Reading an antibody interface on a DUF370 protein

The binder covers a helix, a neighbouring strand and an acidic loop on the target, a DUF370 domain-containing protein from Bacillales. Nothing here comes from an experiment: the structures and all effects on binding are computed.

Target sequence: MFIHLGGEKIIRSSELIAIFDLSMGKSSKISKQYIAEAMKNKQIEIIGEEENKSLVLTQSKVYYSPISSMTLKKRAHQLLTN

Starting antibody Fv: VH: QVQLQQSGPGLVKPSGTLSLTCAVSGASVPGNSTISWVRQSPGRGLEWIGGIYSDGTTYYSPSLKSRVTMSVDQPKNQFSLHLTSVTAADTAVYYCARINLPRVYWGQGTLVTVSS VL: DIQLTQSPSSLSVSVGDRVTITCRASQAIDSDLAWYQQKPGKAPKLLLYAASGLLSGVPSRFSGSGSGTDFTLTISSLQPEDFATYYCQHYDDIYFFGGGTKVEIK

Computed backbone of the complex, before any changes:
Amino acid sequence: MFIHLGGEKIIRSSELIAIFDLSMGKSSKISKQYIAEAMKNKQIEIIGEEENKSLVLTQSKVYYSPISSMTLKKRAHQLLTN
Amino acid sequence: QVQLQQSGPGLVKPSGTLSLTCAVSGASVPGNSTISWVRQSPGRGLEWIGGIYSDGTTYYSPSLKSRVTMSVDQPKNQFSLHLTSVTAADTAVYYCARINLPRVYWGQGTLVTVSS
Amino acid sequence: DIQLTQSPSSLSVSVGDRVTITCRASQAIDSDLAWYQQKPGKAPKLLLYAASGLLSGVPSRFSGSGSGTDFTLTISSLQPEDFATYYCQHYDDIYFFGGGTKVEIK
């Protein structure tokens, strides 16, 4: 089962840990601290040329995606219900 | 492709005003980003001058705040820097930047010399 | 105001050496710190974000650590292309750069 993150990037749904919204520009101090810790010693991949709308945390990498967190969460949820 | 193209004079007289413009293609200004100016003088390294955030809020470096103004021309998709009362200490390479960390785009740099 | 103090200001090193550069913030900044590499005549290139997050395409010999006030950039085995000036940067409403560390061939 695969989730499309934008551009040509596809991940296995089993790799997905969390999806964060970047579109509002503000996040809580706790969310920022969690994201910083989760990034520790991971590679960051920036997808495409477009503005970042979501951050996708996986077991191996952190992705900055041009696709909204709502859309990615919907894609992930649909795979679980099918 | 996002590209930043700088323009403006490379020579400014002391006590004059340094004025630079950054034209952006491939993305909106400011869009979902912070648009900024950064300068670099010999031996002093990089210095952030100021930024205009996506919500329109503007911040300036405390050391330059009294002399600096930044503005956006949304119809032209450009932003500008004005630094007044310049001295030889303001001689530097000036960069515009479009920042949505970890994504950073830089202009080509403009050497501005303050000299008689 | 937040001041970032980098040390050393310059290093003279050989290929293969382990390089350690420090950045100290005048007050706690959590992990809101980036590291840049700059070669002469070029704009800075982002290497690390959030103190330790390594950008894709940056070699794994680069690593970052720290939180609060004390931060470190490490190059585990210096390569010829790593001779450059390195800057730390704090990002918040106002951005601050460290003074830079020039890494030169011995």

Binder residues carry H: for the heavy chain or L: for the light chain, and residues without a prefix belong to the target. Numbering runs sequentially along each chain. Each mutant is built from and compared with the reference, the best design so far, beginning with the starting Fv.

What happens with H:R103→N, L:L54→I and L:L55→Y?

Prediction: The mutant scores below the reference. In the reference, H:R103 in CDR-H3 lies against I46 and E49 and hydrogen-bonds to the backbone of G48 and E50. In CDR-L2, L:L54 pairs backbone to backbone with K42 and I44, while L:L55 rests on I44. The mutant cannot be placed reliably, so its contacts are unknown.

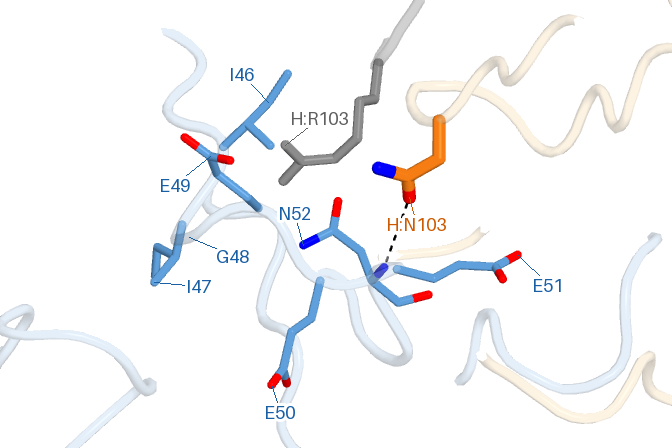
H:R103→N beside target residues I46 to N52, with the old side chain gray, the new one orange and the target's residues blue. Each close-up shows one of several predicted models, with close polar atoms joined by dashes; the description keeps to bonds found in a majority of the models.

How do L:S31→Y, L:D32→L and L:L54→I fare?

Prediction: Computed binding goes down. In CDR-L1, L:S31 only grazes A36, but L:D32 forms a salt bridge with K32 that leucine cannot make. That loss may matter, though no dependable structure emerges to show it.

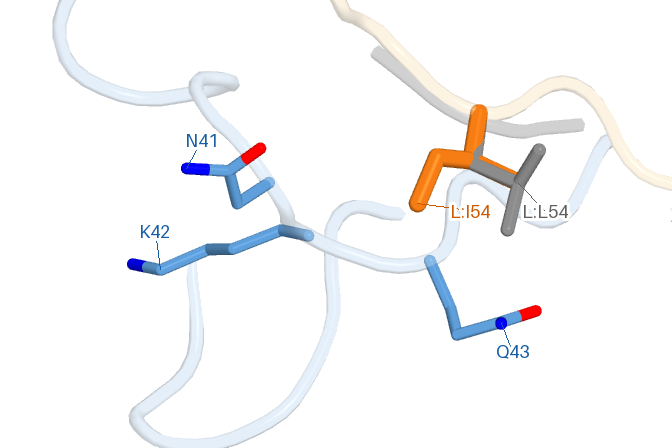
L:L54→I beside target residues N41, K42 and Q43.

What about H:S54→T with H:R103→N?

Prediction: The predicted effect is strongly negative. H:S54 in CDR-H2 has no stable contact to lose, so suspicion falls on the arginine's removal. Asparagine is shorter and uncharged, plausibly a poor match for an acidic loop, but the mutant's placement is uncertain.

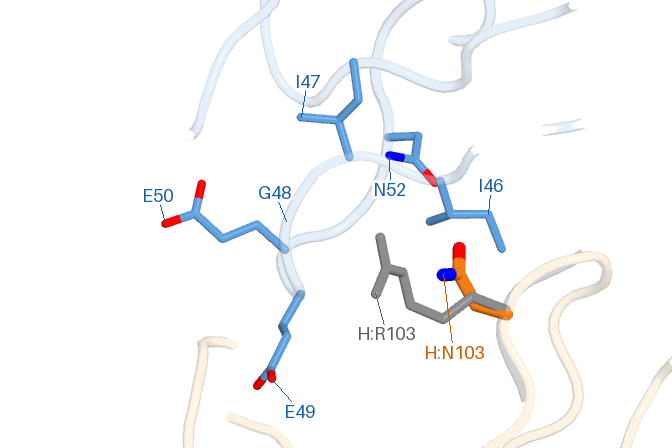
H:R103→N with target residues I46 to E50 and N52.

What do two tyrosines, H:R103→Y and L:L55→Y, do?

Prediction: Predicted binding is much weaker, with no trustworthy bound arrangement. Tyrosine offers bulk but lacks the charge and multiple hydrogen-bond donors that arginine presents near G48 and E50. The other ring may also fit poorly where leucine meets I44.

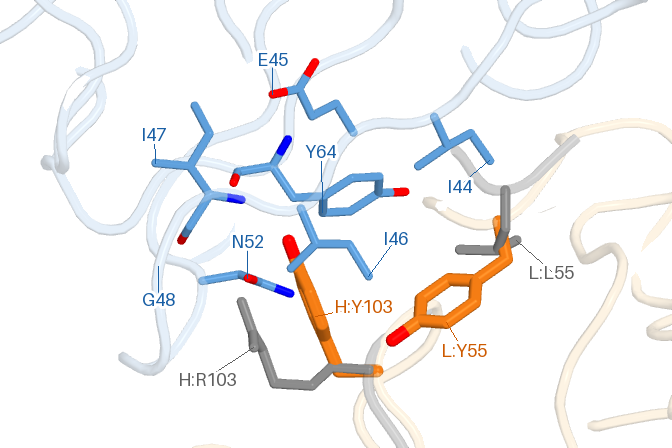
H:R103→Y and L:L55→Y overlaid on the reference pose, near target residues I44 to G48, N52 and Y64.

What follows from L:D30→G, L:S31→Y and L:L54→I?

Prediction: This mutant scores above the reference and takes its place. L:G30 gives up a faint touch on Q33. Where serine hardly reaches A36, L:Y31 lies along Q33, A36 and E37 and hydrogen-bonds to E37. L:I54 keeps the backbone pairing and adds packing on Q43. Broader coverage of helix and strand probably helps. Both of these side chains also appear in an earlier losing mutant, so the accompanying replacements matter.

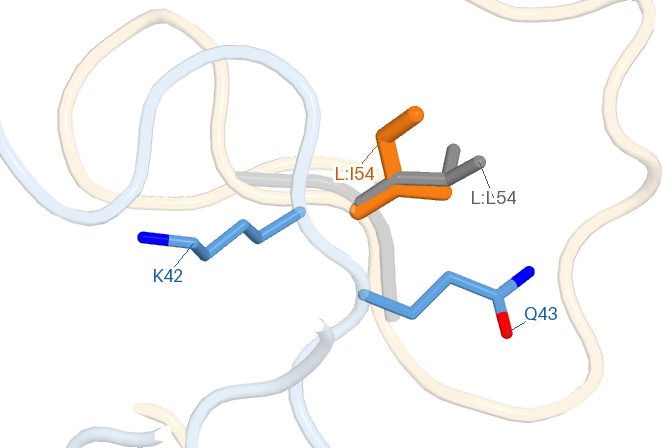
L:L54→I next to target residues K42 and Q43.

How does the pair H:R103→K and L:Y31→F compare?

Prediction: Predicted binding is weaker. Lysine still reaches I46 and the loop backbone, but lacks arginine's hydrogen bonds to I47, G48 and N52 in this reference. Phenylalanine contacts A36 and K40 and has no hydroxyl for E37. Either loss could be responsible.

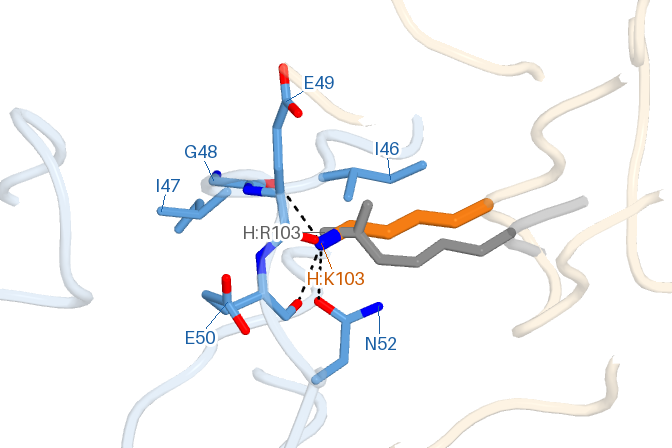
H:R103→K among target residues I46 to E50 and N52.

What is the effect of H:L101→P and L:G53→A?

Prediction: Computed binding goes up, and both replacements carry forward. L:A53 settles against M39 and I44, which glycine only skims, suggesting that its methyl group fills a small hydrophobic space. H:P101 brushes N52 and Y64, where leucine has no lasting contact, and may stiffen CDR-H3. Elsewhere, L:S52 gains a hydrogen bond to the N41 backbone, while H:R103 loses its bond to N52.

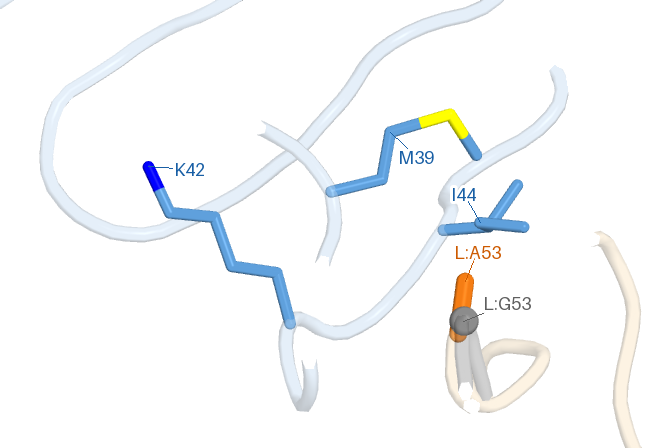
L:G53→A with target residues M39, K42 and I44.

Where do H:S54→T and L:L55→Y lead?

Prediction: The predicted effect is negative. Neither serine nor threonine at H:54 engages the target steadily. L:Y55 packs against I46 in place of leucine's light contact with I44, and H:N100 loses its packing on E51. Other heavy-chain contacts appear, so the contacts alone do not explain the decline.

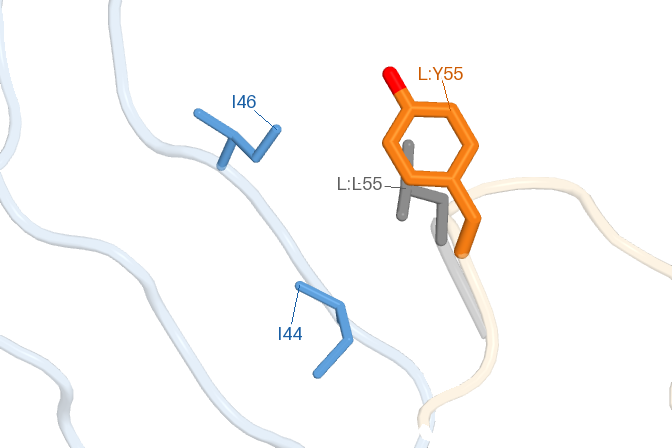
L:L55→Y near target residues I44 and I46.

What comes of H:S28→W with L:S52→D?

Prediction: The mutant scores far below the reference and has no reliable pose. L:S52 hydrogen-bonds to the N41 backbone, and aspartate cannot stand in for a hydroxyl donor. H:S28 has no steady contact, but a bulky tryptophan could disturb CDR-H1. Both explanations are conjecture.

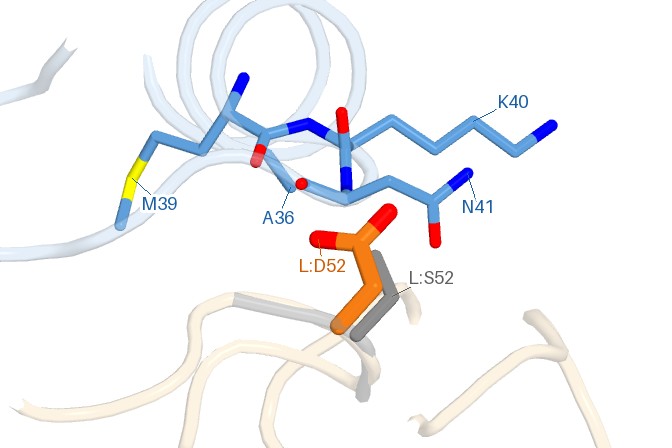
L:S52→D overlaid on the reference pose, with target residues A36, M39, K40 and N41.

How about H:S28→T and H:N32→E?

Prediction: Predicted binding is stronger, making this the new reference. H:N32 rests against E51, whereas neither new residue holds a steady contact. Packing appears elsewhere: H:R103 on E49, L:Y49 on I44 and L:S56 on Q43. The benefit may be indirect, since the replaced residues' own contacts do not account for it.

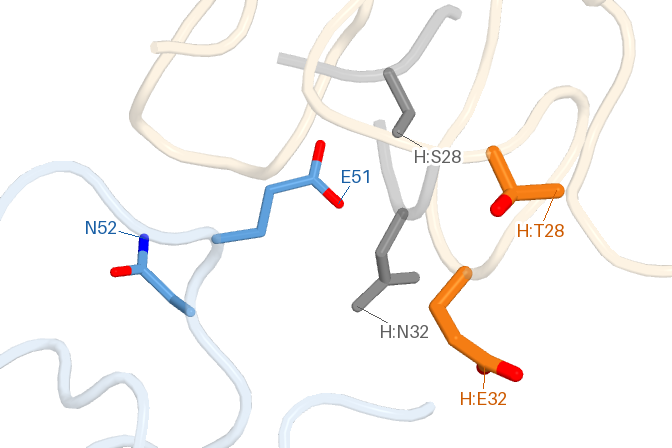
H:N32→E and H:S28→T with target residues E51 and N52.

What happens with L:Y31→S, L:A53→G and L:I54→L?

Prediction: Computed binding goes down. L:S31 hydrogen-bonds to K40 but gives up tyrosine's hold on A36 and E37. L:G53 scarcely meets M39 and I44, and L:L54 keeps the backbone pairing without packing on Q43. These reversions support the value of the three side chains as a group.

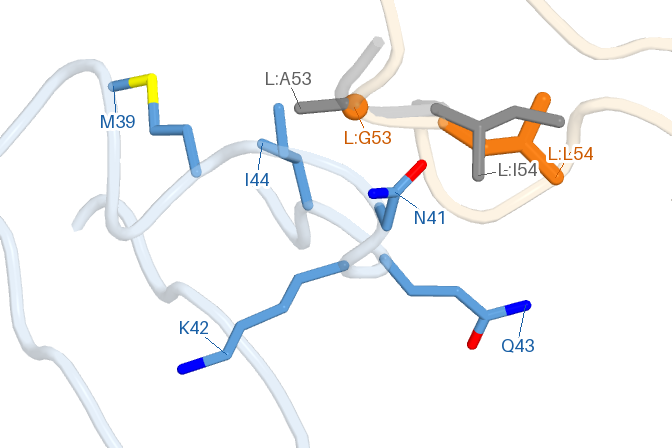
L:I54→L and L:A53→G beside target residues M39 and N41 to I44.

What do L:Y31→W and L:D32→L do together?

Prediction: The predicted effect is positive, and the mutant becomes the reference. L:W31 loses the hydrogen bond to E37 but still covers A36 and E37, and its backbone bonds to Q33. L:L32 trades the K32 salt bridge for packing on K32 and Q33. Meanwhile, the L:I29 backbone bonds to Q33 and L:D92 forms a salt bridge with K29. The same leucine features in an earlier losing mutant, so its fit against the helix may depend on its neighbours.

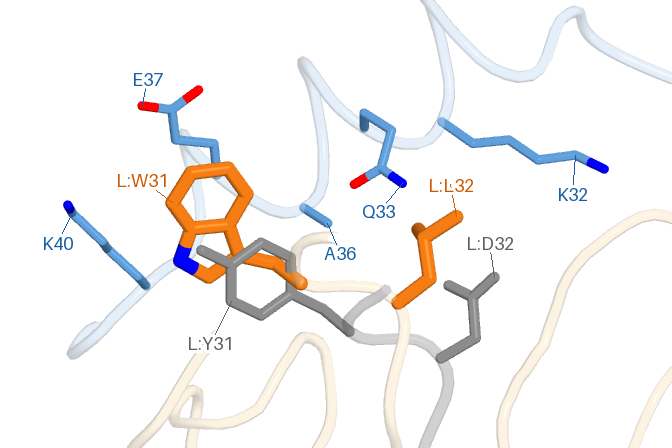
L:Y31→W and L:D32→L with target residues K32, Q33, A36, E37 and K40.

How do H:R103→N, L:W31→Y and L:L55→Y fare?

Prediction: Computed binding goes down sharply. The replaced residues contact the loop at G48 and E50, the helix at Q33, A36 and E37, and the strand at I44. With no credible structure for the mutant, their contributions cannot be separated.

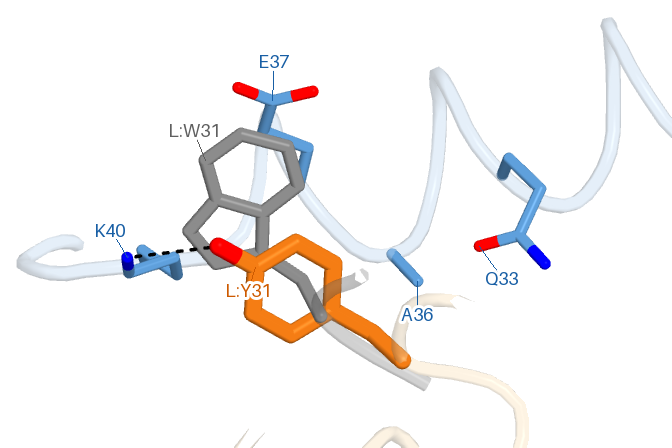
L:W31→Y near target residues Q33, A36, E37 and K40.

What if the replacements are just L:W31→Y and L:L55→Y?

Prediction: This mutant scores far below the reference, even with H:R103 present. L:Y31 keeps A36 and E37 and adds a hydrogen bond to K40, but loses the backbone bond to Q33. L:Y55 again contacts I46 instead of I44, hinting that the ring does not fit leucine's place on the strand.

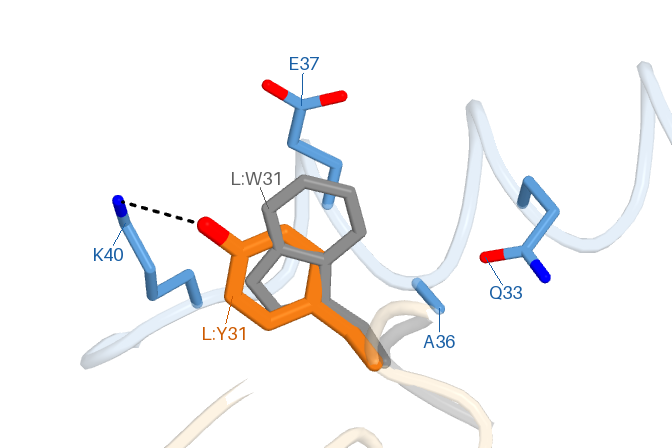
L:W31→Y alongside target residues Q33, A36, E37 and K40.

And what of H:R103→N with L:L55→Y?

Prediction: Predicted binding is far weaker, although L:W31 stays. The mutant's position on the target is unresolved. Losing arginine's bonds to G48 and E50 along with leucine's fit on I44 is a plausible cause.

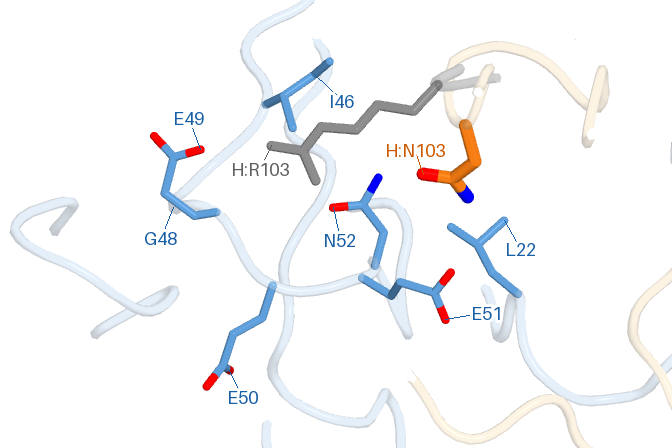
H:R103→N overlaid on the reference pose, with target residues L22, I46 and G48 to N52.

What results from H:E32→N, H:R103→N and L:W31→Y?

Prediction: The predicted effect is large and negative. H:N103 hydrogen-bonds to N52 instead of the G48 and E50 backbone. H:N32 contacts M24, E51 and N52 where glutamate now touches S23, while H:V2, H:S33 and H:R98 each lose a contact with E51. L:Y31 preserves tryptophan's contacts, which points toward the heavy-chain changes around the acidic loop.

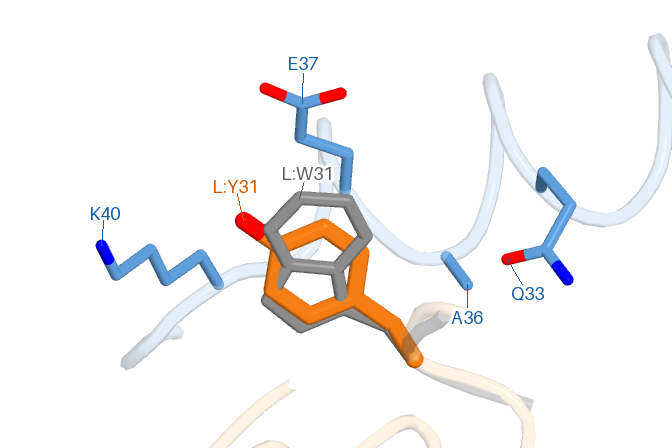
L:W31→Y shown with target residues Q33, A36, E37 and K40.

The best design overall is the reference established by L:Y31→W and L:D32→L. Relative to the start, it carries H:S28→T, H:N32→E, H:L101→P, L:D30→G, L:S31→W, L:D32→L, L:G53→A and L:L54→I. It scores far above the starting Fv, and its interface is modelled with moderate confidence.

Final sequence: VH: QVQLQQSGPGLVKPSGTLSLTCAVSGATVPGESTISWVRQSPGRGLEWIGGIYSDGTTYYSPSLKSRVTMSVDQPKNQFSLHLTSVTAADTAVYYCARINPPRVYWGQGTLVTVSS VL: DIQLTQSPSSLSVSVGDRVTITCRASQAIGWLLAWYQQKPGKAPKLLLYAASAILSGVPSRFSGSGSGTDFTLTISSLQPEDFATYYCQHYDDIYFFGGGTKVEIK

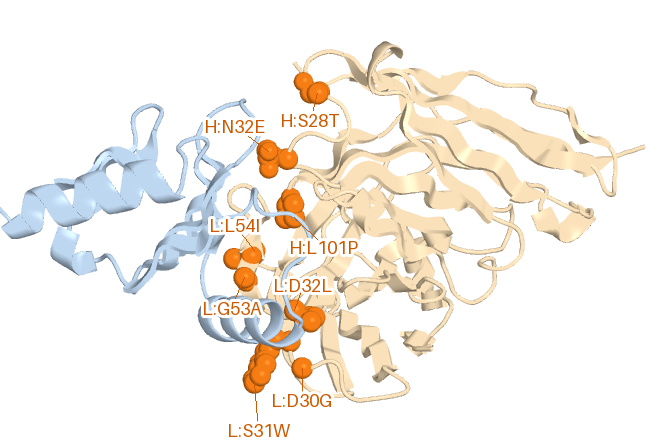
The whole final complex, with the target pale blue, the binder pale orange and side chains that differ from the start as orange spheres.

Because every mutant combines replacements, preferences at single positions remain inferences. At the acidic loop, the predictions favor long, positive hydrogen-bond donors: H:R103 for the G48 and E50 backbone and H:R98 for E51. Beside them, they favor proline at H:101, with H:P102 resting on I46 and Y64. On the helix, they favor a large aromatic at L:31, best as tryptophan paired with L:L32, while L:D92 and L:D93 supply negative charge for K26, K29 and K32.

Along the strand, the predictions favor backbone pairing through L:I54 and L:S56, a small hydroxyl at L:52, alanine at L:53 for M39 and I44, and leucine at L:55. The choices to avoid are those seen only in losing mutants, chiefly asparagine, tyrosine or lysine at H:103, tyrosine at L:55, and the combination of H:W28 with L:D52.